The target is a protein of the endonuclease/exonuclease/phosphatase family from Nonomuraea deserti. The site spans two of its strands, around V74–G76 and V102–R104, with neighbouring loops and the helices bearing E63 and E168. The binder is a 77-residue minibinder.

Target sequence: MAHVNQPPAPRLRVGTWNVREGWKGEGDDTGTHDVVRLIQDLDLDVLALQEVPFQGGRSPMLESIARQTPLRHVAGHVLSQAMHVAGSAGIALAARLPLDNVDRVILPNPELAADGLRSFDKGLMTAWLAGEDHRIAVGCLHMVPFRRFGRRAEEPAFGHIWNRAAKEIERVMLPLTFVGGDFNTPRRDLLDLPLEPAHSTARDAVLHSRAARPVALKTVETFSDHPVHVVEFALA

Starting binder: MSRRFYRVPLTDDGVIRFEGTILIIPPEQRRAPRASRGDFHRVNQLRDRTDDRETTYQLFLDENGDAYVMEETRRLR

The predicted pose of the binder on its target:
């Protein structure tokens, strides 16, 4: 019985990381350097970033990533004021391949309040990676931390927020689709899409379409209160 | 609905910084296909959505490699 020659299945390495605005404490400005150094040590194709710092519509962190790492294609999305540093905070995608068709969505804010805090705007962004043979859809999500306000993500009152995120992803989904995120809940099923979690933590996840198969997981502890979560996928 | 069409800076190494985003235009995209004089070649799109507004930014290059944005904002109901 003859077998057809097949090239090795292509691989895609997808990460998600809440970088906590690069915050390492008062007077410590080394967060961006640590982010760049970690990315240089990881062999990523795409990274979804949450809590990215912005000033005046720019991000020195994102500029440093684009200049100093293989993830030279960067798109940012400002969401809210920053919690720790001056300026604003948001999300981003950084990739080895060009990003096209970038959609930036601010999700409905449930206007929660507890202990002197109010919920910040959260959001989603998506893009297509321009691959030689295939286009790949990638996304970055940062969801409301409902538990911090004494609420649960699955409450019916918040269903419209999850539905909005799902609809915006569905509009751009491709057979190869990956979403990295800080979901702020283990209930990834609230994002009602044909995407499966490849990594299971209390808050963070990488979701993928069934055309991709996870073959390796990596978790790297960092200066942030979130580690980097990386999943390697076989595409085929 | 409003529309604006304007030039944006493009560095010699193909970098556009626009609306909080850094786009790198690969060399093959900076050389437009044979185009009629005055034509623009679309190289990227960025779209912002909130509950009540959508803004679309389409990025173009002309035959000389200069970069432009068509910005269109519409209200959502």
């Amino acid at each position: 019985m003859a077998h057809v020659n097949q090239p090795p299945a292509p691989r895609l390495r997808v990460g998600t990381w809440n970088v906590r605005e690069g915050w390492k404490g008062e007077g410590d400005d080394t967060g961006t350097h640590d982010v760049v150094r970690l990315i240089q040590d990881l062999d990523l194709d795409v990274l979804a970033l949450q809590e990215v710092p912005f000033q005046g519509g720019r991000s020195p962190m994102l500029e440093s990533i684009a200049r100093q790492t293989p993830l030279r294609h960067v798109a940012g999305h400002v969401l809210s004021q920053a919690m720790h540093v001056a300026g604003s905070a948001g999300i981003a995608l950084a990739a080895r391949l060009p990003l096209d068709n970038v959609d930036r969505v601010i999700l409905p804010n449930p206007e929660l309040a507890a202990d002197g805090l109010r919920s910040f705007d959260k959001g989603l962004m998506t893009a297509w990676l321009a691959g030689e043979d295939h286009r790949i859809a990638v996304g970055c999500l940062h969801m409301v931390p409902f538990r911090r306000f004494g609420r649960r993500a699955e409450e019916p009152a918040f269903g419209h927020i999850w539905n909005r995120a799902a609809k915006e992803i569905e509009r751009v989904m491709l057979p190869l689709t990956f979403v990295g995120g800080d979901f702020n809940t283990p209930r990834r099923d609230l994002l009602d899409l044909p995407l499966e979690p490849a990594h299971s933590t209390a808050r963070d996840a990488v979701l993928h379409s069934r055309a991709a198969r996870p073959v390796a997981l990596k978790t790297v502890e960092t200066f942030s209160d979130h580690p980097v979560h990386v999943v390697e996928f076989a595409l085929a | 609905m409003s529309r604006r069409f304007y030039r944006v800076p493009l560095t010699d190494d193909g970098v556009i910084r626009f609306e909080g985003t850094i786009l790198i235009i690969p060399p093959e995209q900076r050389r437009a296909p044979r185009a009629s004089r005055g034509d623009f070649h679309r190289v990227n799109q960025l779209r912002d959505r909130t509950d009540d507004r959508e803004t679309t930014y389409q990025l173009f290059l002309d035959e000389n490699g200069d970069a432009y944005v068509m910005e269109e904002t519409r209200r959502l109901r």

Structures and effects alike are computed, from comparisons of predicted interfaces, and none is measured. Each step edits the working design, the best so far. The binder residues discussed are all numbered 51 or lower, the target residues 54 or higher.

## Step 1: L23E+D48Y

With L23E+D48Y, the binder is predicted to be far looser than the starting design. Both positions lie in binder strands: L23 grazes target V74, and D48 forms a salt bridge with target R104. Tyrosine cannot supply that charge, but no reliable pose emerges to show which edit matters.

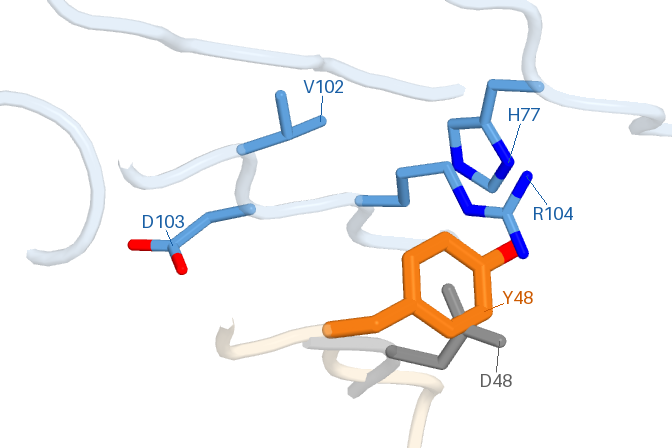
D48Y overlaid on the earlier pose near target H77, V102, D103 and R104, with the old side chain gray, the new one orange and target residues blue. In every panel, a dashed line is a polar contact in that particular model; the discussion ignores those that don't recur across predictions.

## Step 2: N44L

N44L seems, in the model, to enhance affinity greatly. The strand asparagine hydrogen-bonds to the target's L99 backbone; leucine instead packs against D100, and binder Q45 gains a backbone hydrogen bond with N101. Nonpolar packing probably helps seat the strand against this loop. The edit enters the working design.

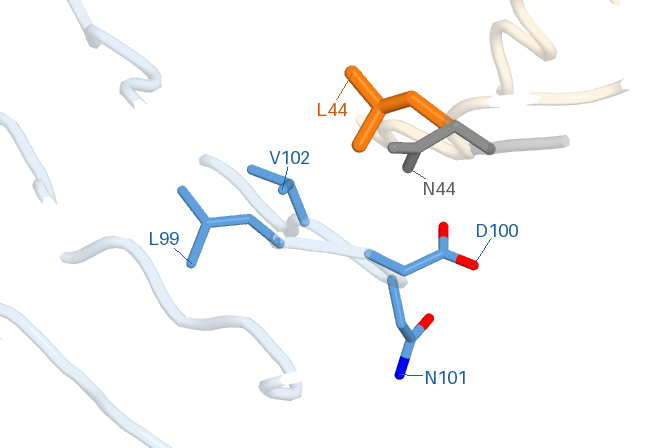
N44L beside target L99, D100, N101 and V102.

## Step 3: D13E+R47K

For D13E+R47K, the predicted consequence for complex formation is a loss. In a binder loop, the longer glutamate gives up D13's salt bridge with target R67. Lysine keeps R47's backbone pairing but loses its hydrogen bond to N101 and salt bridge with D103. Preserving charge apparently does not preserve geometry.

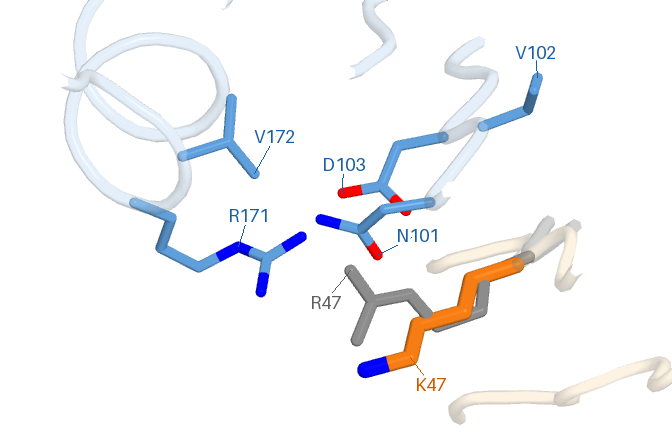
R47K near target N101, D103 and R171.

## Step 4: D13E+L23Q

D13E+L23Q is expected to weaken binding severely. The edits alter the aspartate paired with target R67 and put a polar amide where leucine packs on A75. Either could be responsible, and the variant's placement is too uncertain to trace contacts.

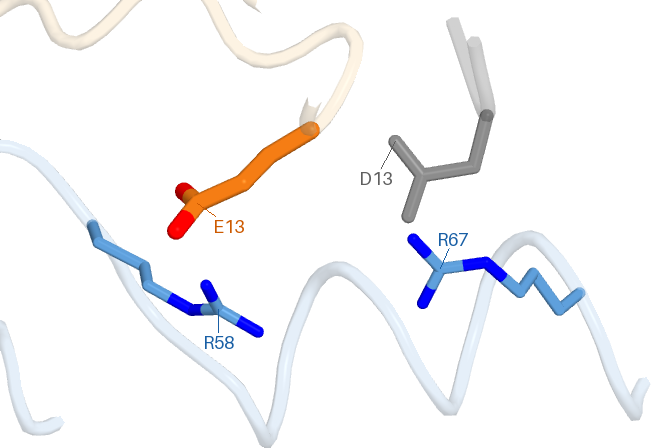
D13E overlaid on the earlier pose beside target R58 and R67.

## Step 5: P26N+R47M

Predicted binding under P26N+R47M is badly impaired. The loop proline rests on target R72 and H73; asparagine hydrogen-bonds to H73 but leaves R72. Methionine still packs on D103, without arginine's salt bridge or bond to N101. Lost charge pairing and a more flexible loop may both contribute.

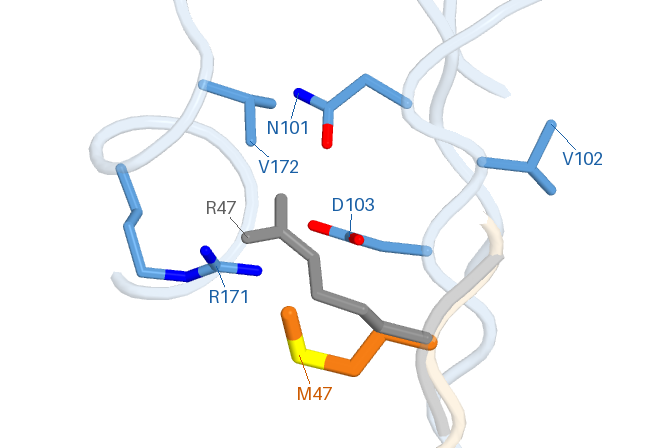
R47M near target N101, D103 and R171.

## Step 6: I24L+D51E

Carrying I24L+D51E, the binder is predicted to bind about as before. Strand residue I24 contacts target L62, E63, A66 and V74, whereas leucine keeps only A66. Loop residue 51 goes from a salt bridge with R164 to simple packing. Binder G20's new backbone bond to G76 may partly compensate. Neither edit is kept.

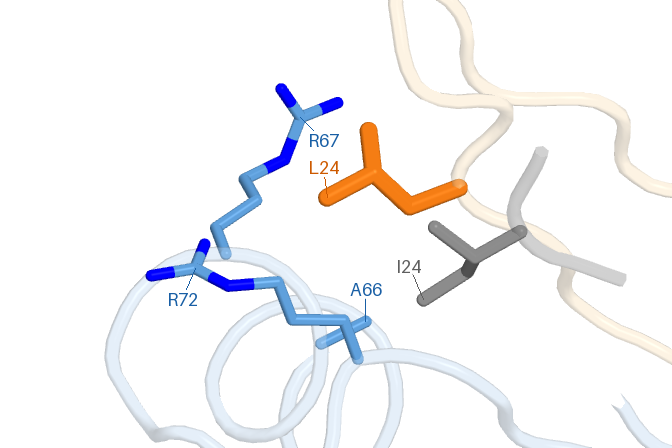
I24L near target A66, R67 and R72, with the old binder overlaid on the new pose.

## Step 7: P26D+R49Y

The P26D+R49Y binder is computed to be much looser than the working design. Aspartate loses proline's contacts with target R72 and H73. Tyrosine, in the binder strand, packs on D103, V105 and R171 and hydrogen-bonds to R171, but forfeits R49's salt bridge with E168. The new contacts apparently cannot offset these losses.

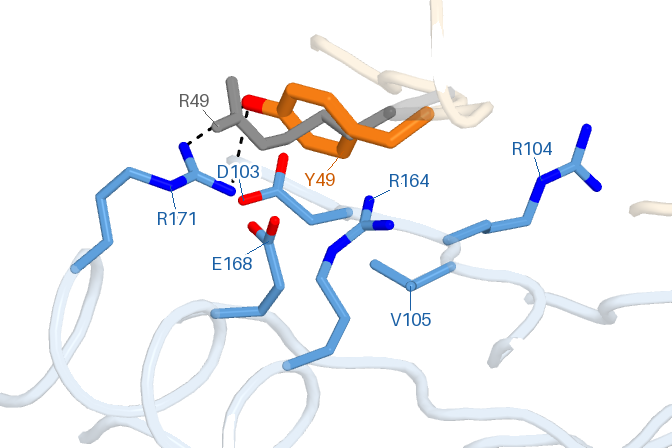
R49Y among target D103, V105, E168 and R171.

## Step 8: I22T+D48E

I22T+D48E seems to leave predicted affinity intact. In the binder strand, threonine trades I22's packing on target F54, R58, S59 and E63 for a hydrogen bond to the G57 backbone, still pairing with G76. Glutamate retains the R104 salt bridge and adds packing. Gains and losses may cancel, and the working design stays.

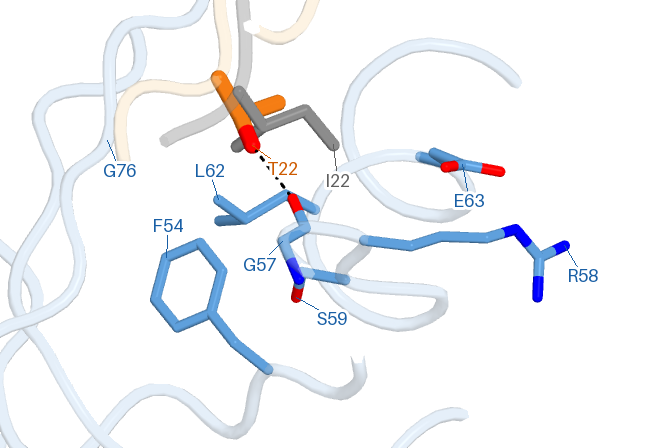
I22T near target F54, G57, E63 and G76.

## Step 9: T21A+Q45T

T21A+Q45T brings a predicted gain in complex formation. Alanine gives up T21's hydrogen bonds to target G76 and R104. Threonine drops Q45's side-chain bond to N101 but keeps the backbone bonds along D100–V102. Threonine's preference for strands may help, though the contacts do not explain the gain. Both edits are carried forward.

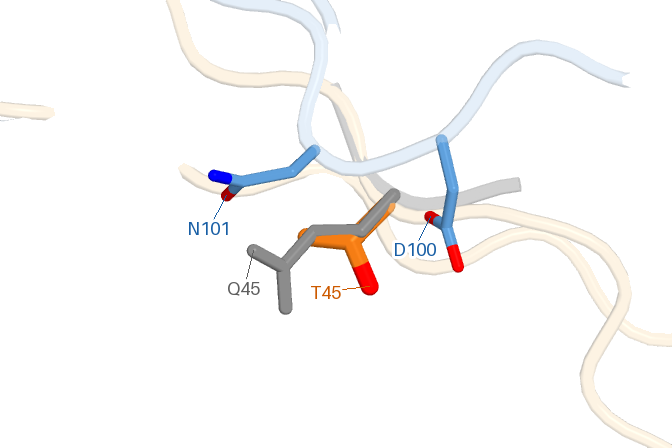
Q45T beside target D100 and N101.

## Step 10: R49M

R49M is expected to weaken binding sharply. Methionine keeps the backbone bond to target R104 and packs on V105, but loses arginine's contacts with R164, E168 and R171. This lone edit suggests that reaching the helix, particularly its acidic E168, outweighs any repulsion from R171.

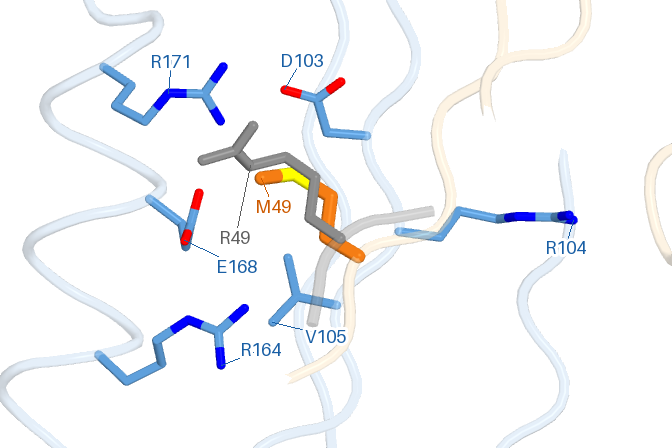
R49M near target V105, R164, E168 and R171.

## Step 11: A21L+V43E

Under A21L+V43E, modelled binding is impaired. Leucine packs on target A75, where alanine only brushes R104. Strand position 43 stays marginal, shifting from D100 to L99. Crowding at 21 or an acid near D100 could be the cost, but the contacts establish neither.

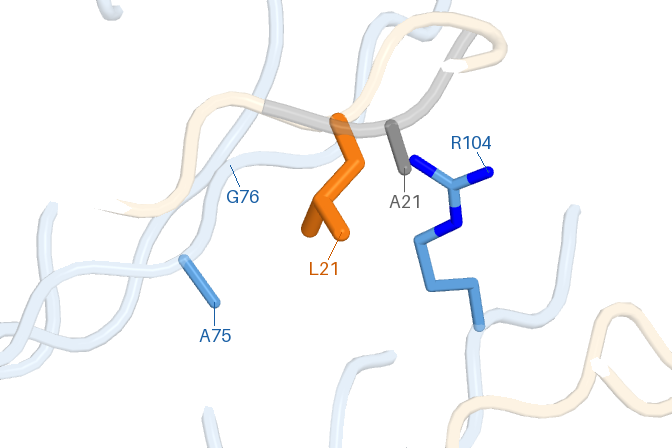
A21L near target A75, G76 and R104.

## Step 12: F18I+E19D

With F18I+E19D, the binder is predicted to bind more readily. Strand residue F18 has no stable contact, and isoleucine only skims target R104. In the adjoining loop, E19 hardly reaches R104, while aspartate forms a salt bridge and a backbone hydrogen bond with it. The shorter acid plausibly fits better, though the edits are not tested separately. Both join the working design.

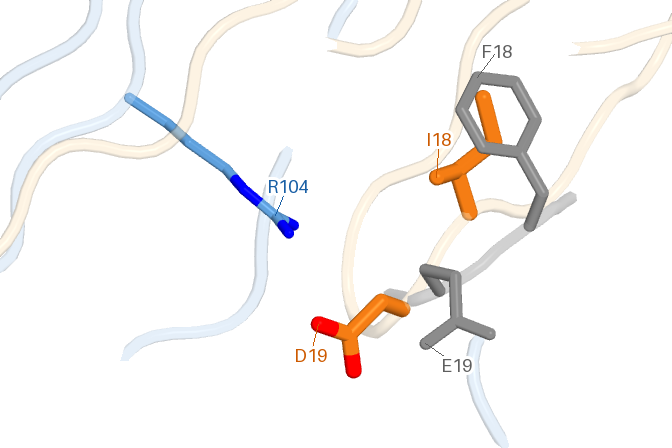
F18I and E19D beside target R104.

## Step 13: I22L+Q29I

The I22L+Q29I binder is likely looser than the working design, by prediction. Leucine keeps target F54 and the G76 backbone bond, and extends to R58, S59 and L62. In the binder loop, isoleucine cannot make Q29's hydrogen bond to H73. That loss may outweigh the wider packing, or leucine may suit the strand less well.

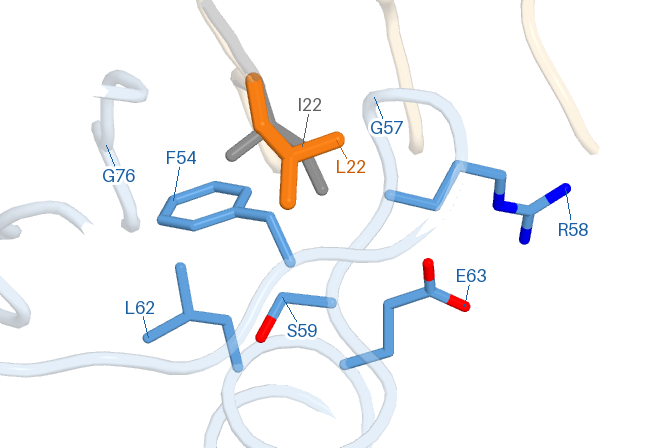
I22L among target F54, R58, S59, L62 and G76.

## Step 14: L23I

L23I seems to leave computed affinity unchanged. Both side chains pack on target A75, suggesting that this small nonpolar patch accepts either branching pattern. The working design retains leucine.

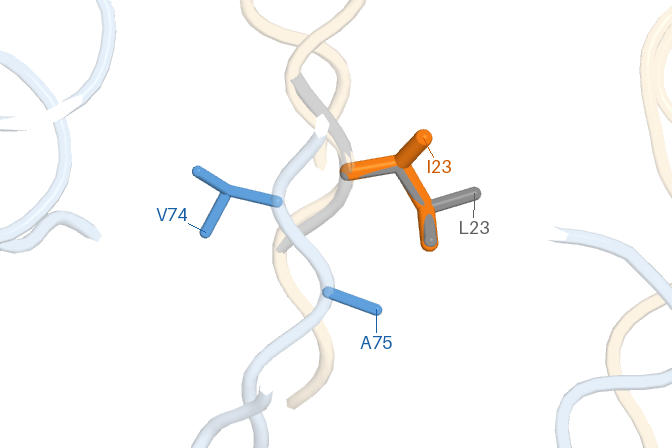
L23I beside target V74 and A75.

## Step 15: R42H+L46I

For R42H+L46I, the predicted consequence is a large loss. Histidine, shorter and mostly neutral, loses R42's salt bridge with target D100. Isoleucine packs on V102 and R104 as leucine does, yet binder D19 loses its salt bridge with R104. Either edit to this strand may contribute.

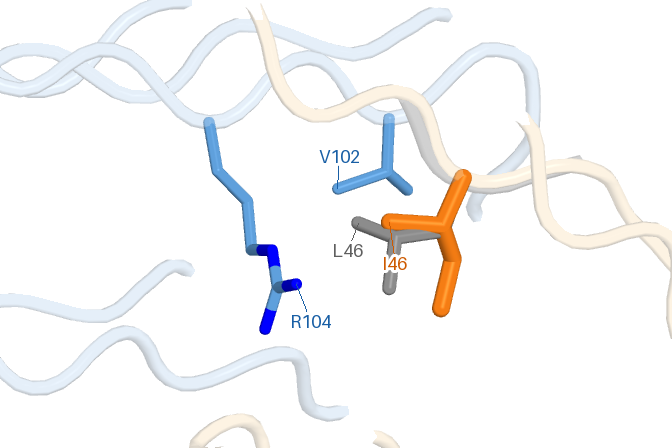
L46I against target V102 and R104.

## Step 16: I22N+T45M

I22N+T45M is expected to weaken binding greatly, and yields no dependable pose. In the working design, I22 pairs with the backbone of target G76, and T45 with that of N101 and V102. Replacing both beta-branched residues may destabilize those pairings.

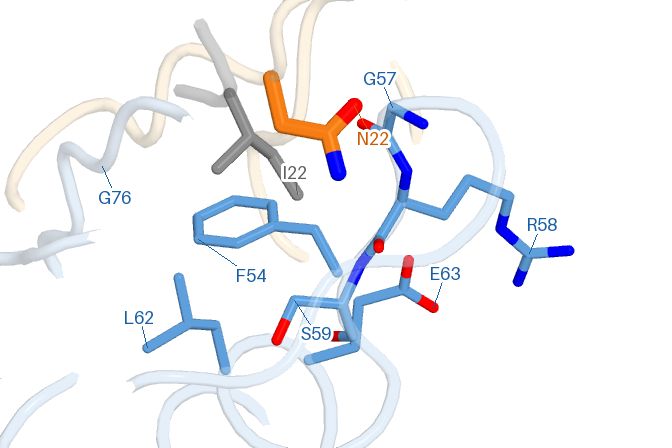
I22N overlaid on the earlier pose near target F54, G57 and G76.

## Step 17: L23F+R49F

Predicted binding under L23F+R49F is heavily impaired. F23 keeps target A75 and reaches V102, while F49 packs on D103 and R171 but abandons E168. As with tyrosine and methionine at 49, the missing salt bridge is a plausible cause, although bulk at 23 may add to it.

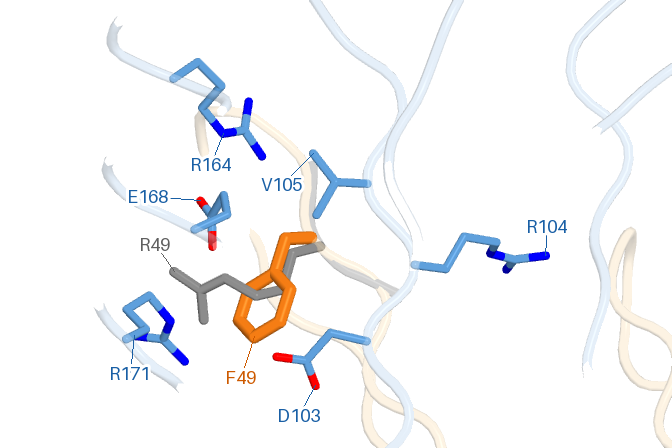
R49F near target D103, E168 and R171.

## Step 18: G20N

With G20N, the binder is predicted to bind as before. The loop asparagine keeps glycine's backbone bond with target V78, packs on it, and gains a backbone hydrogen bond to R104. Binder D19 loses its own backbone bond to R104, so the exchange may be even. Glycine stays.

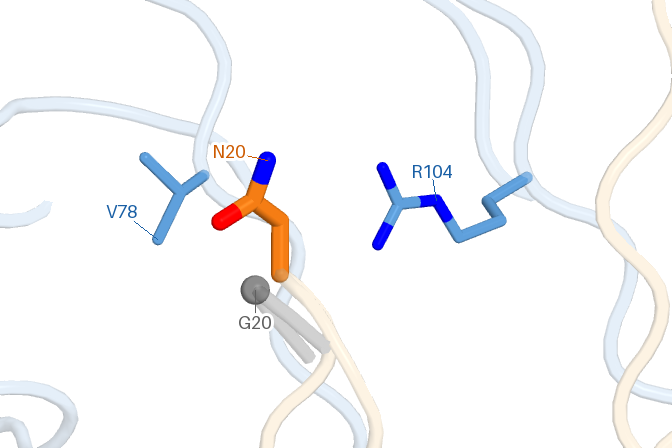
G20N beside target V78 and R104.

## The final design

The best design is that of step 12. It carries F18I+E19D+T21A+N44L+Q45T and is predicted to bind far better than the start, with a confidently modelled interface.

Final binder: MSRRFYRVPLTDDGVIRIDGAILIIPPEQRRAPRASRGDFHRVLTLRDRTDDRETTYQLFLDENGDAYVMEETRRLR

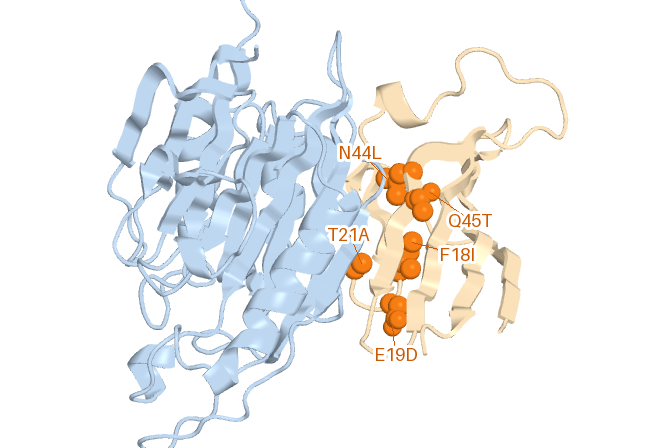
The final complex, with the target pale blue, the binder pale orange and side chains that differ from the start as orange spheres.

## What this target wants

The predictions favor a binder that pairs its backbone with both target strands: positions 22 and 24 with G76 and V74, and positions 45–49 with N101–R104. Nonpolar side chains accompany this pairing, with isoleucine at 22 and 24, leucine or isoleucine at 23, and leucine at 44 and 46. Threonine at 22 and leucine at 24 are tolerated in the pairs tested.

Around them, the predictions favor complementary charges: binder R42 for target D100, R47 for D103, R49 for E168, D13 for R67, and acids at 19 and 48 for R104. Alanine at 21 with threonine at 45 is also favored, as is isoleucine at 18 with aspartate at 19.

Single edits give the firmest support to L44 and R49; most other preferences rest on paired edits. The predictions argue against uncharged replacements at 49 and, less certainly, against polar residues at 23, replacing P26, or trading a salt bridge for extra packing.